# Reading a nanobody interface, edit by edit

The target was a serine/threonine kinase protein from Cyanophyceae, the cyanobacteria; the sequence used may represent a single domain.

Target sequence: MITLSLMNPAQGTSIRDWSFTEETVIRIGRAPDNEVVLLSSVVSRHHVELRRERAHWEIFSLGANGTFIDGEQVTDQAKLMDGATIRLAASGPIIQVKIDHP

Starting binder, a 126-residue nanobody: QVQLVESGGGLVQAGDSLRLSCAASGRILSDYVFGWFRQALGKEREFVAVILWGEGDTYYTDSVKGRFTISRDNAKNTVYLQMNSLKPEDTAVYYCARDSSGYYVIGDSQSFYGYWGQGTQVTVSS

Computed backbone of the complex, before any changes:
């Protein structure tokens, strides 16, 4: 199971959580066909894709304004660790990642 | 300070169309998100449609997809809801809303909207 939490930067609290148990692909962006829809002008229509790879998750950066994990920009793809912080664009939404083993 | 005024509601027959308008006061920033919600008698307010002002991206609840279109006119500071193929189930008070802050809005959650209009009644008879 993977849980994604949209964070409120002013309060440091979760605005909304999404939990996925069976999904192997999770898409994040402003387009309505994403599993996580974030309405932000700095977020691309299809910005981030998370894919389950056997024993771990990978993150693919697709958005024009970039994707940052724990403050470091992802070039194309990176391994996604439990407790990681994803930021879409340098000044955009913050998503906290929790990965639980079934 | 932010004022939202809905108009265009009324009584129509099933299959008819209506266009709702939401006039917004003040400066509208590209990151602002506007939504339409509706509340039928005896029910909780529910999400209908949302638009990101600057980029124009939209999102709809499933029951209105293909029938309703949200849009905006930058010059008039106005958000629209074009409602086609109306059904008796669409009968409700329709509310325009704008997000309460600069936080990234999940369009279908009314808790992120801090500014609401007075509502306009739409009644669809069979």
């Amino acid at each position: 199971m993977i849980t994604l939490s949209l964070m409120n930067p002013a309060q440091g609290t979760s605005i909304r959580d999404w939990s996925f148990t069976e999904e192997t692909v999770i898409r994040i962006g402003r387009a309505p066909d994403n599993e996580v829809v974030l309405l932000s002008s700095v977020v691309s229509r299809h910005h981030v894709e998370l894919r389950r790879e056997r024993a771990h998750w990978e993150i693919f950066s697709l958005g024009a304004n970039g994707t940052f994990i724990d403050g470091e920009q992802v070039t194309d793809q990176a391994k996604l660790m439990d407790g990681a912080t994803i930021r879409l664009a340098a000044s955009g939404p913050i998503i906290q990642v929790k990965i639980d083993h079934p | 300070q932010v004022q939202l005024v809905e108009s265009g509601g009324g009584l129509v027959q099933a299959g008819d169309s209506l266009r709702l308008s939401c006039a917004a006061s003040g400066r509208i920033l590209s990151d602002y998100v506007f939504g339409w919600f509706r509340q039928a008698l005896g029910k909780e307010r529910e999400f209908v449609a949302v638009i990101l002002w600057g980029e124009g991206d939209t999102y709809y609840t499933d029951s209105v997809k293909g029938r309703f279109t949200i849009s905006r006119d930058n010059a008039k500071n106005t958000v629209y809801l074009q409602m086609n193929s109306l059904k008796p189930e669409d009968t409700a008070v329709y509310y325009c809303a704008r997000d309460s802050s600069g936080y990234y809005v999940i369009g279908d959650s009314q808790s992120f909207y801090g500014y609401w209009g007075q509502g306009t009644q739409v009644t669809v008879s069979s």

The site combined strands, bearing Leu6, Ile15, Arg16, Trp18, Val37 and Leu38, with loops bearing Arg30, Leu39, Ser40, Ser41 and Arg45. Numbering is sequential along each chain, without an antibody scheme, and CDR1 to CDR3 are the nanobody's binding loops.

All structures and binding effects here were predicted by computation, and none was measured in a laboratory. At each step, a script edited the incumbent, the best design so far.

## CDR3 and the target's strands

Step 1 made the edit Ile106→Val in CDR3, where isoleucine only grazed target Arg16 and Val37. Predicted affinity rose, and the variant became the incumbent. Valine rested against target Trp18, while binder Leu52 gained contact with target Arg30 and binder Glu55 lost contact with target Ser41. The shorter branched side chain probably fitted better beside the indole ring.

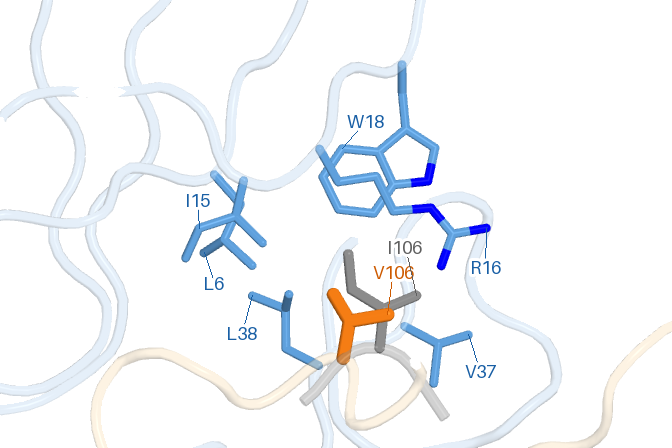
Ile106→Val near target Arg16, Trp18 and Val37, with the old side chain gray, the new one orange and target residues blue. Each close-up shows one of several predicted models, with close polar atoms joined by dashes; a bond that most other predictions lack is treated as absent in the text.

Step 2 combined Val33→Leu + Val105→Tyr. Val33 in CDR1 brushed target Leu39, and Val105 in CDR3 shared a backbone-to-backbone hydrogen bond with that residue. The pair outperformed the incumbent in silico and was carried forward. Leu33 settled against Leu39, and Tyr105 kept the backbone bond while reaching target Leu6, Leu38, Ser40 and Pro93. Binder Leu52 also gained target Leu39 and Ser40, and binder Glu55 regained Ser41. Larger side chains plausibly filled vacant space, though neither edit could be credited alone.

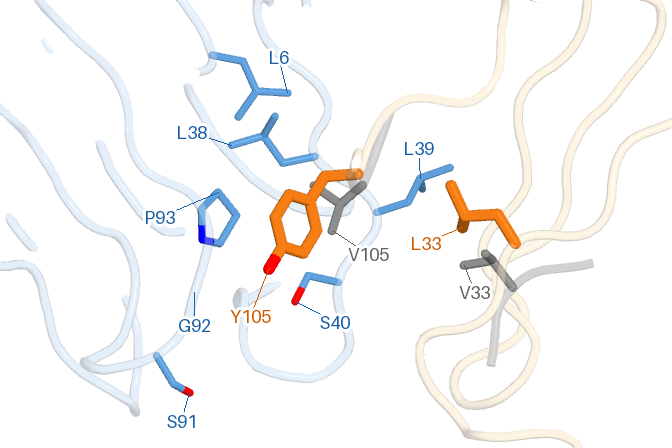
Val33→Leu + Val105→Tyr with target Leu6, Leu38, Leu39, Ser40 and Pro93.

## Around target Leu39 and Ile15

Step 3 tried Leu52→Tyr + Phe112→Trp. Leu52 in CDR2 lay against target Arg30, Leu39 and Ser40, and Phe112 in CDR3 against target Ile15. Predicted affinity fell sharply. The complex could not be modelled reliably, so crowding by either larger side chain remained only a guess.

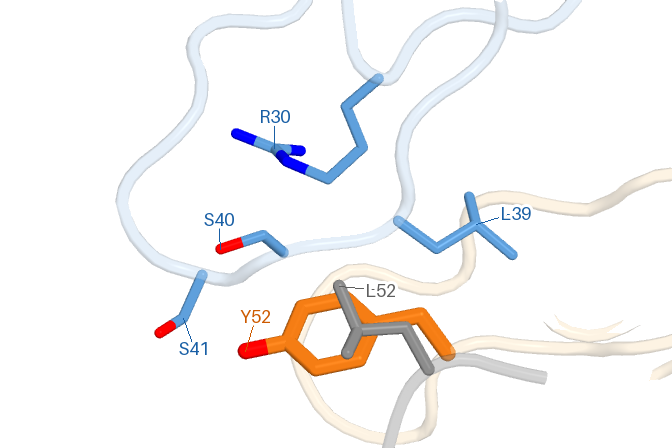
Leu52→Tyr with target Arg30, Leu39, Ser40 and Ser41.

In step 4 the edits were Asp31→Val + Tyr104→Ile. Asp31 in CDR1 hydrogen-bonded to target Ser41, including its backbone, and Tyr104 leaned on target Ile15. The calculation disfavored the pair. Val31 held no lasting contact, and Ile104 merely skimmed target Leu6. Valine's side chain cannot hydrogen-bond and isoleucine lacks a broad ring, so either loss could have mattered.

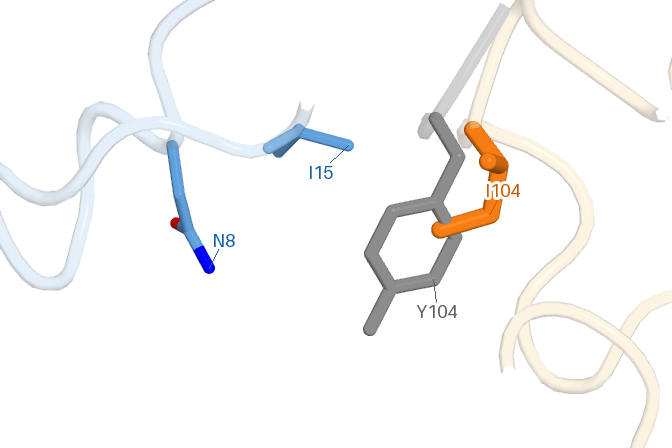
Tyr104→Ile beside target Asn8 and Ile15.

Step 5 paired Leu52→Val + Tyr103→Asn, changing the leucine against target Arg30, Leu39 and Ser40 and a tyrosine that grazed target Ile15. This design underperformed badly in silico. Asn103 still grazed Ile15, but Val52 retained only Leu39. Binder Glu55 lost its salt bridge and packing with target Arg30, and binder Tyr105 lost target Leu38, although binder Tyr59 gained target Val37. Valine may have been too short to support the surrounding contacts.

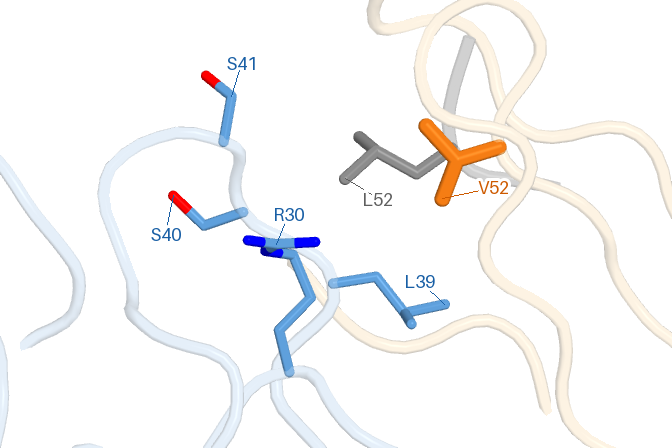
Leu52→Val with target Arg30, Leu39, Ser40 and Ser41.

Step 6 introduced Leu33→Tyr alone, at a position touching target Leu39. Predicted affinity was essentially unchanged, and the incumbent stayed. Tyrosine kept that contact, while binder Asp31 and Phe112 gained packing with target Ser41 and Leu39, respectively. However, binder Leu52 lost Leu39 and Ser40, and Glu55 lost packing with Arg30. The gains and losses apparently cancelled.

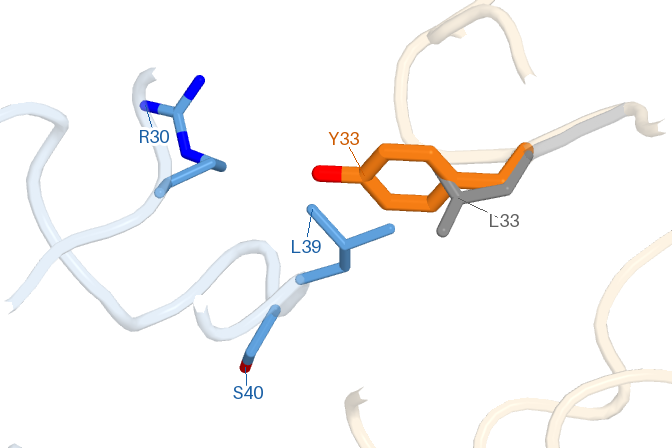
Leu33→Tyr near target Arg30, Leu39 and Ser40, with the old binder laid onto the new pose.

## The arginine and serine loops

Step 7 made the edit Asp57→Phe in CDR2. The aspartate lay against target Arg30 and formed salt bridges with both it and Arg45. Predicted affinity decreased steeply. No trustworthy binding geometry emerged, but a neutral ring cannot replace a carboxylate between positive charges, which was the likely problem.

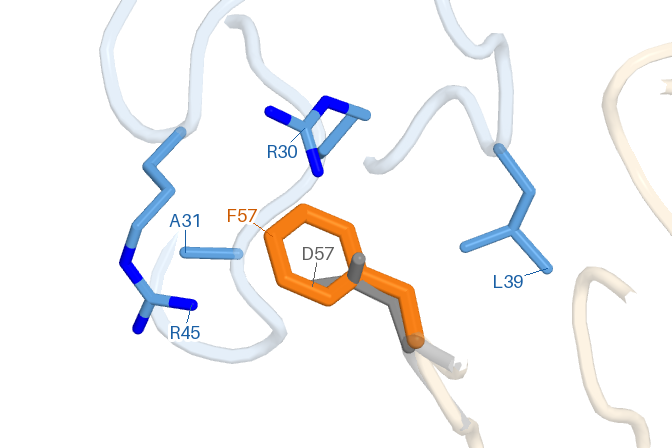
Asp57→Phe with target Arg30, Ala31, Leu39 and Arg45.

Step 8 brought Asp31→Asn + Leu33→Gln, altering the hydrogen-bond partner of target Ser41 and a neighbor of target Leu39. The variant underperformed in silico. Gln33 still met Leu39, but Asn31 had no persistent contact and the binder shifted. Binder Val50, Tyr104 and Tyr105 lost target Leu39, Ile15 and Leu38, respectively. In exchange, binder Tyr59 reached target Pro32, Tyr103 reached Ile15, and Tyr104 formed a backbone bond with Leu39. Asparagine's similar shape did not preserve the Ser41 bonds, hinting that charge mattered, although the polar glutamine could also have been responsible.

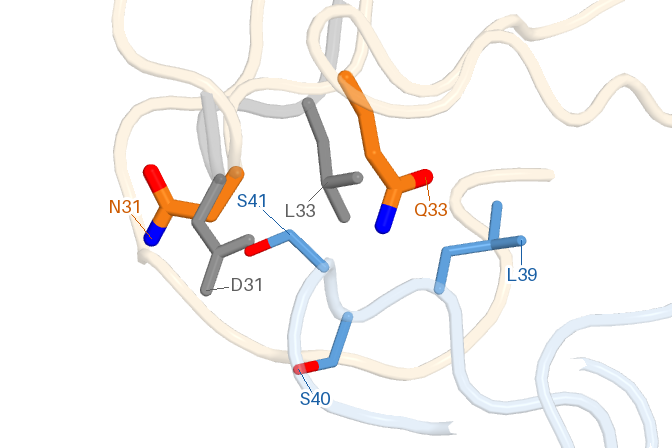
Asp31→Asn + Leu33→Gln beside target Leu39, Ser40 and Ser41.

## CDR3 and the Ile15–Arg16 strand

Step 9 joined Thr58→Ser + Phe112→Tyr. Thr58 in CDR2 lightly touched target Pro32, and Phe112 rested on target Ile15. Predicted affinity increased greatly, making this the new incumbent. Both replacements kept the same contacts, while binder Tyr59 now lay against target Val37 and Leu39. Removing a methyl group next door may have let Tyr59 settle, but the edits were not separated and their own contacts did not explain the gain.

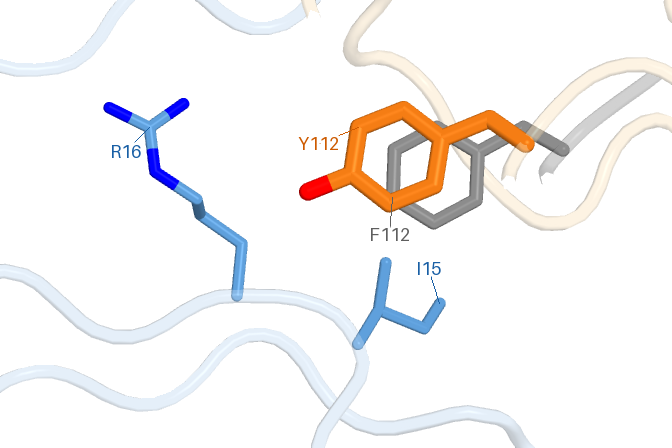
Phe112→Tyr beside target Ile15 and Arg16.

Step 10 tested Asp31→Arg + Asp108→Tyr. Asp31 hydrogen-bonded to target Ser41, and Asp108 formed a salt bridge with target Arg16. Predicted affinity fell. Arg31 found no stable partner, whereas Tyr108 lay against Arg16 and hydrogen-bonded to it. The binder also lost Glu55's salt bridge to target Arg30 and Tyr103's contact with target Pro9. Removing acids and adding an arginine probably suited this arginine-rich site poorly.

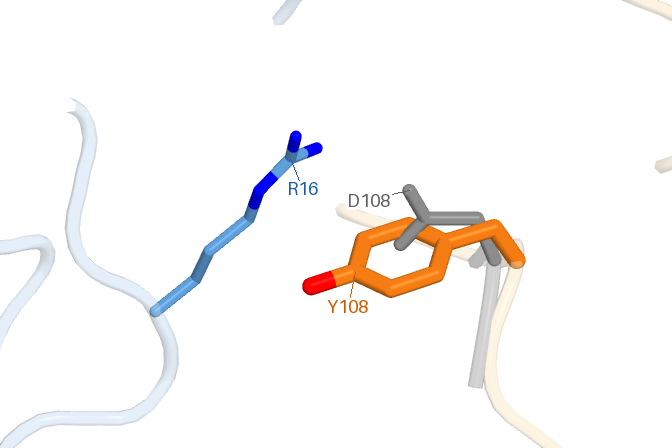
Asp108→Tyr beside target Arg16.

Step 11 was Gly114→Ala, at a CDR3 position with no sustained target contact. The calculation had no real preference, so glycine remained. Alanine also stayed clear of the target, which presumably left its methyl group little to affect.

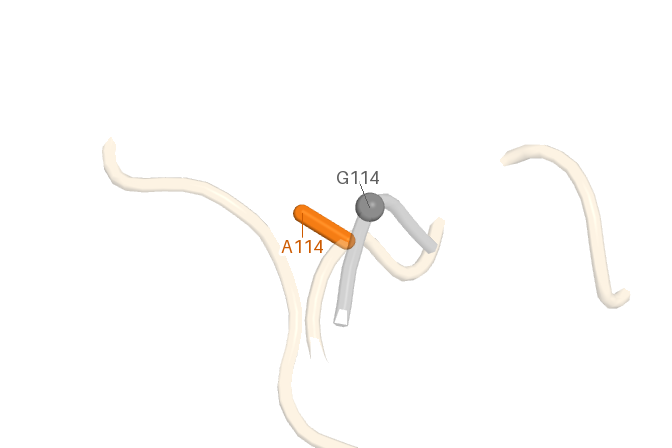
Gly114→Ala, with no target residue close enough to be drawn.

Step 12 applied Tyr103→Gly, removing a ring that rested on target Pro9. Predicted affinity held about level, and the edit was not kept. Glycine only brushed target Ile15, and binder Asp31 gained a hydrogen bond to target Ser40. The ring seemed dispensable, which pointed toward Val52 as the larger problem in step 5, though the incumbent had since changed.

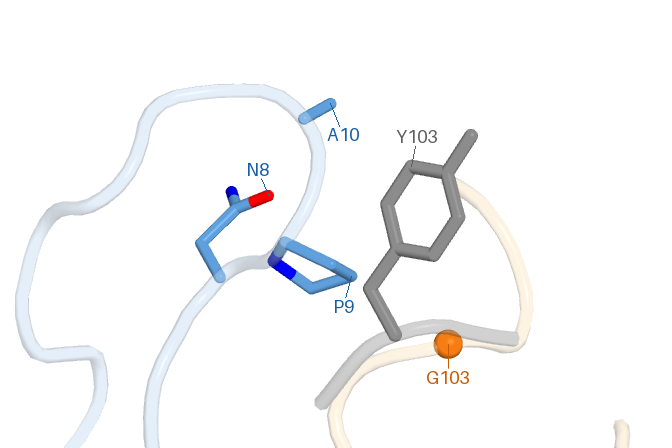
Tyr103→Gly near target Asn8, Pro9 and Ala10.

In step 13, Ser30→Leu + Asp108→Tyr replaced a CDR1 serine that grazed target Ser41 and the aspartate paired with target Arg16. The calculation strongly disfavored the result. Leu30 remained marginal, and Tyr108 again offered Arg16 packing and a hydrogen bond. These neutral interactions may have been a poor substitute for the salt bridge, but the contacts did not explain why the decline exceeded that of step 10.

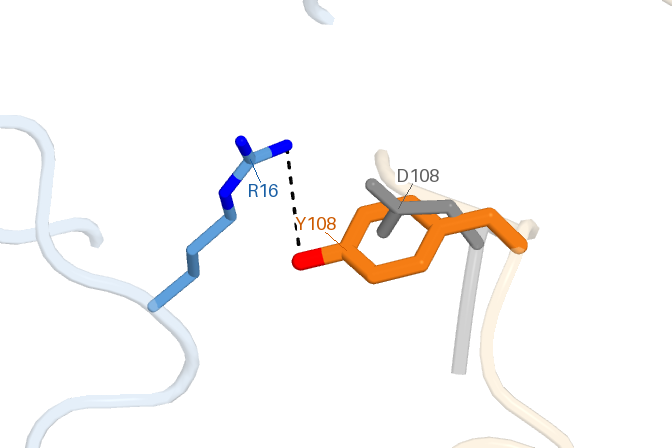
Asp108→Tyr with target Arg16.

## The hydrophobic surface

Step 14 made the single edit Tyr59→Ser, where the ring covered target Val37 and Leu39. Predicted affinity decreased. Serine kept no regular contact with the target, probably being too small and polar to cover those greasy side chains. This supported a real role for the contacts gained in step 9.

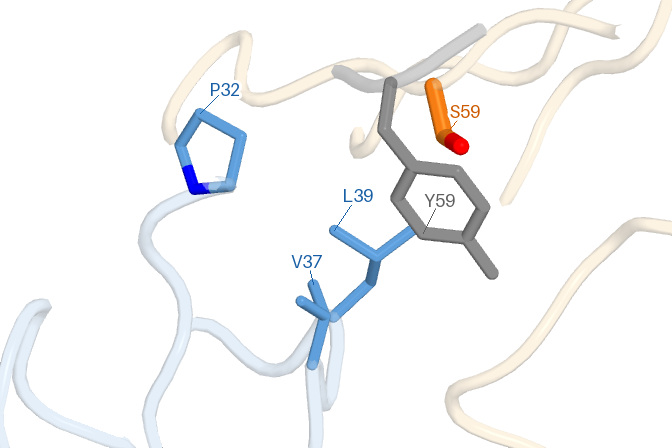
Tyr59→Ser near target Pro32, Val37 and Leu39.

Step 15 tried Val106→Thr, with valine by then touching target Leu6 and Trp18. The incumbent outperformed this variant in silico. Threonine kept Trp18 but lost Leu6. It has nearly valine's shape, with a hydroxyl in place of a methyl, so polarity was the likely cost. Together with step 1, this suggested a pocket suited to something both small and nonpolar.

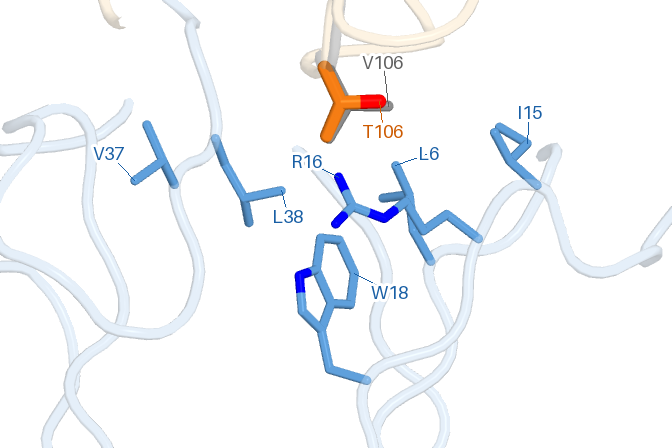
Val106→Thr among target Leu6, Ile15, Arg16, Trp18, Val37 and Leu38.

## CDR2 and target Arg30

Step 16 combined Leu52→Met + Asp108→Ser. Leu52 touched target Arg30, Leu39 and Ser40, while Asp108 paired with target Arg16. Predicted affinity dropped a long way. Methionine kept leucine's contacts and added Ser41, but Ser108 scarcely reached Arg16. Binder Glu55 also lost target Ser41, and Val106 lost target Leu6. The missing salt bridge was a plausible cause, although methionine may have disturbed its neighbors too.

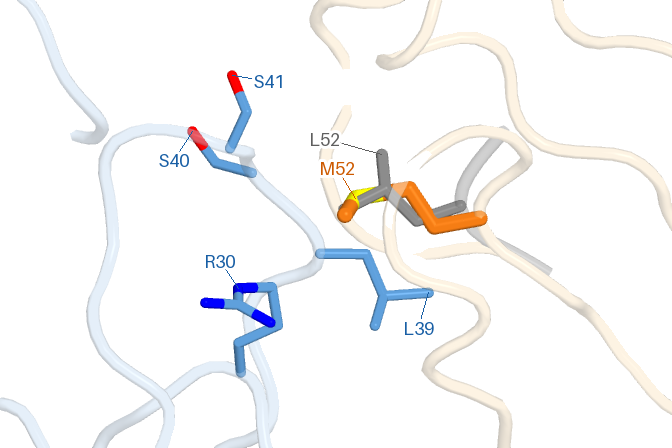
Leu52→Met with target Arg30, Leu39, Ser40 and Ser41.

Step 17 used Glu55→Ala + Val106→Thr. Glu55 lay against target Arg30 and Ser41 and formed a salt bridge with the arginine; Val106 touched target Leu6 and Trp18. The pair was heavily disfavored by the calculation. Ala55 kept only nonionic contact with Arg30, and Thr106 traded its packing for a hydrogen bond to target Arg16. Since threonine alone had cost less, losing the glutamate probably added a penalty.

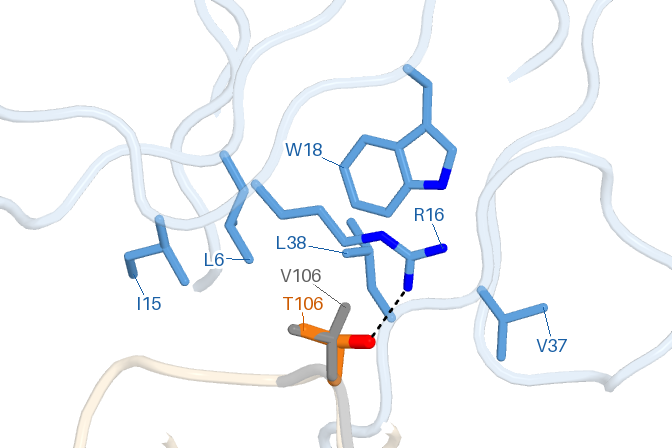
Val106→Thr near target Leu6, Arg16 and Trp18.

Step 18 introduced Asp57→Thr at the position that bridged target Arg30 and Arg45. A large fall in predicted affinity followed. Threonine touched Arg30 and Leu39 but formed neither salt bridge. Binder Asp31 gained packing and a hydrogen bond with target Ser40, while Glu55 lost Ser41. Small threonine and bulky phenylalanine both fared badly here, implicating charge more than size.

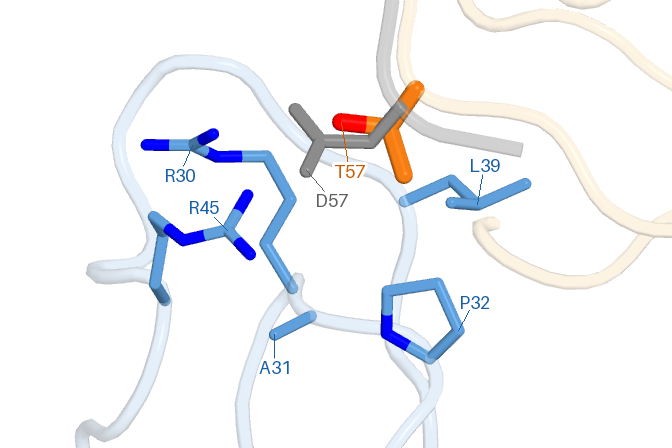
Asp57→Thr with target Arg30, Leu39 and Arg45.

Step 19 paired Glu55→Ile + Tyr112→Phe, changing the glutamate that met target Arg30 and Ser41 and the tyrosine on target Ile15. Predicted affinity fell. Both replacements preserved the packing, but the salt bridge to Arg30 disappeared. That loss offered a likely explanation, though the missing tyrosine hydroxyl could have contributed.

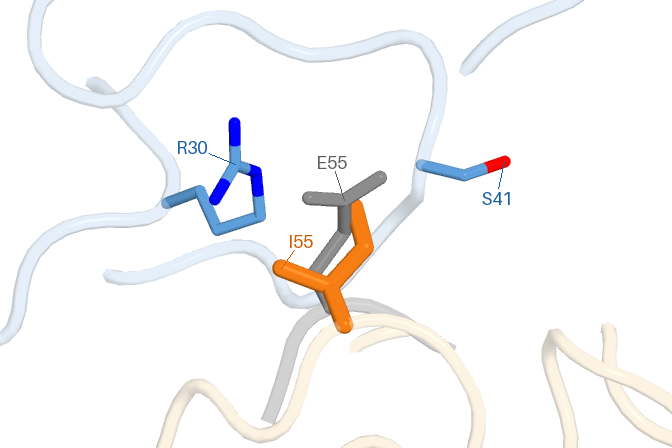
Glu55→Ile beside target Arg30 and Ser41.

## The whole interface

The best design was the incumbent from step 9, carrying Val33→Leu + Thr58→Ser + Val105→Tyr + Ile106→Val + Phe112→Tyr. It far outperformed the starting nanobody in silico, and its interface was modelled with confidence.

Final sequence: QVQLVESGGGLVQAGDSLRLSCAASGRILSDYLFGWFRQALGKEREFVAVILWGEGDSYYTDSVKGRFTISRDNAKNTVYLQMNSLKPEDTAVYYCARDSSGYYYVGDSQSYYGYWGQGTQVTVSS

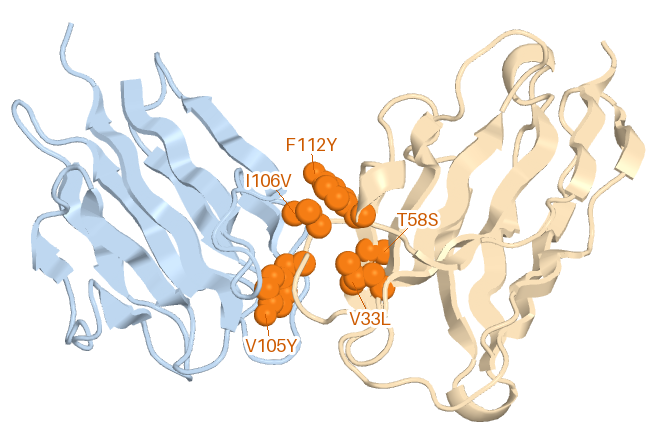
The whole final complex, with the target pale blue, the binder pale orange and side chains differing from the start as orange spheres.

The predictions favored acidic binder residues facing the target's arginines: Asp57 for Arg30 and Arg45, Glu55 for Arg30, and Asp108 for Arg16. They also favored Asp31 for hydrogen bonding to target Ser41. The evidence was clearest for Asp57, because the others were changed only in pairs.

For the nonpolar surface, the calculations preferred binder Tyr59 over target Val37 and Leu39, and a small hydrophobic Val106 against target Leu6 and Trp18. The favored design also placed Tyr105 across target Leu6, Leu38 and Pro93, Leu52 beside target Leu39, and Tyr104 and Tyr112 on target Ile15, with Ser58 next to Tyr59. Binder position 33 accepted leucine or tyrosine, while the edits made singly at 103 and 114 mattered little.

The predictions argued against neutralizing the acids, shrinking Tyr59 or making position 106 polar. Less certainly, they argued against replacing Leu52, since every design that did so fared much worse but also carried another edit.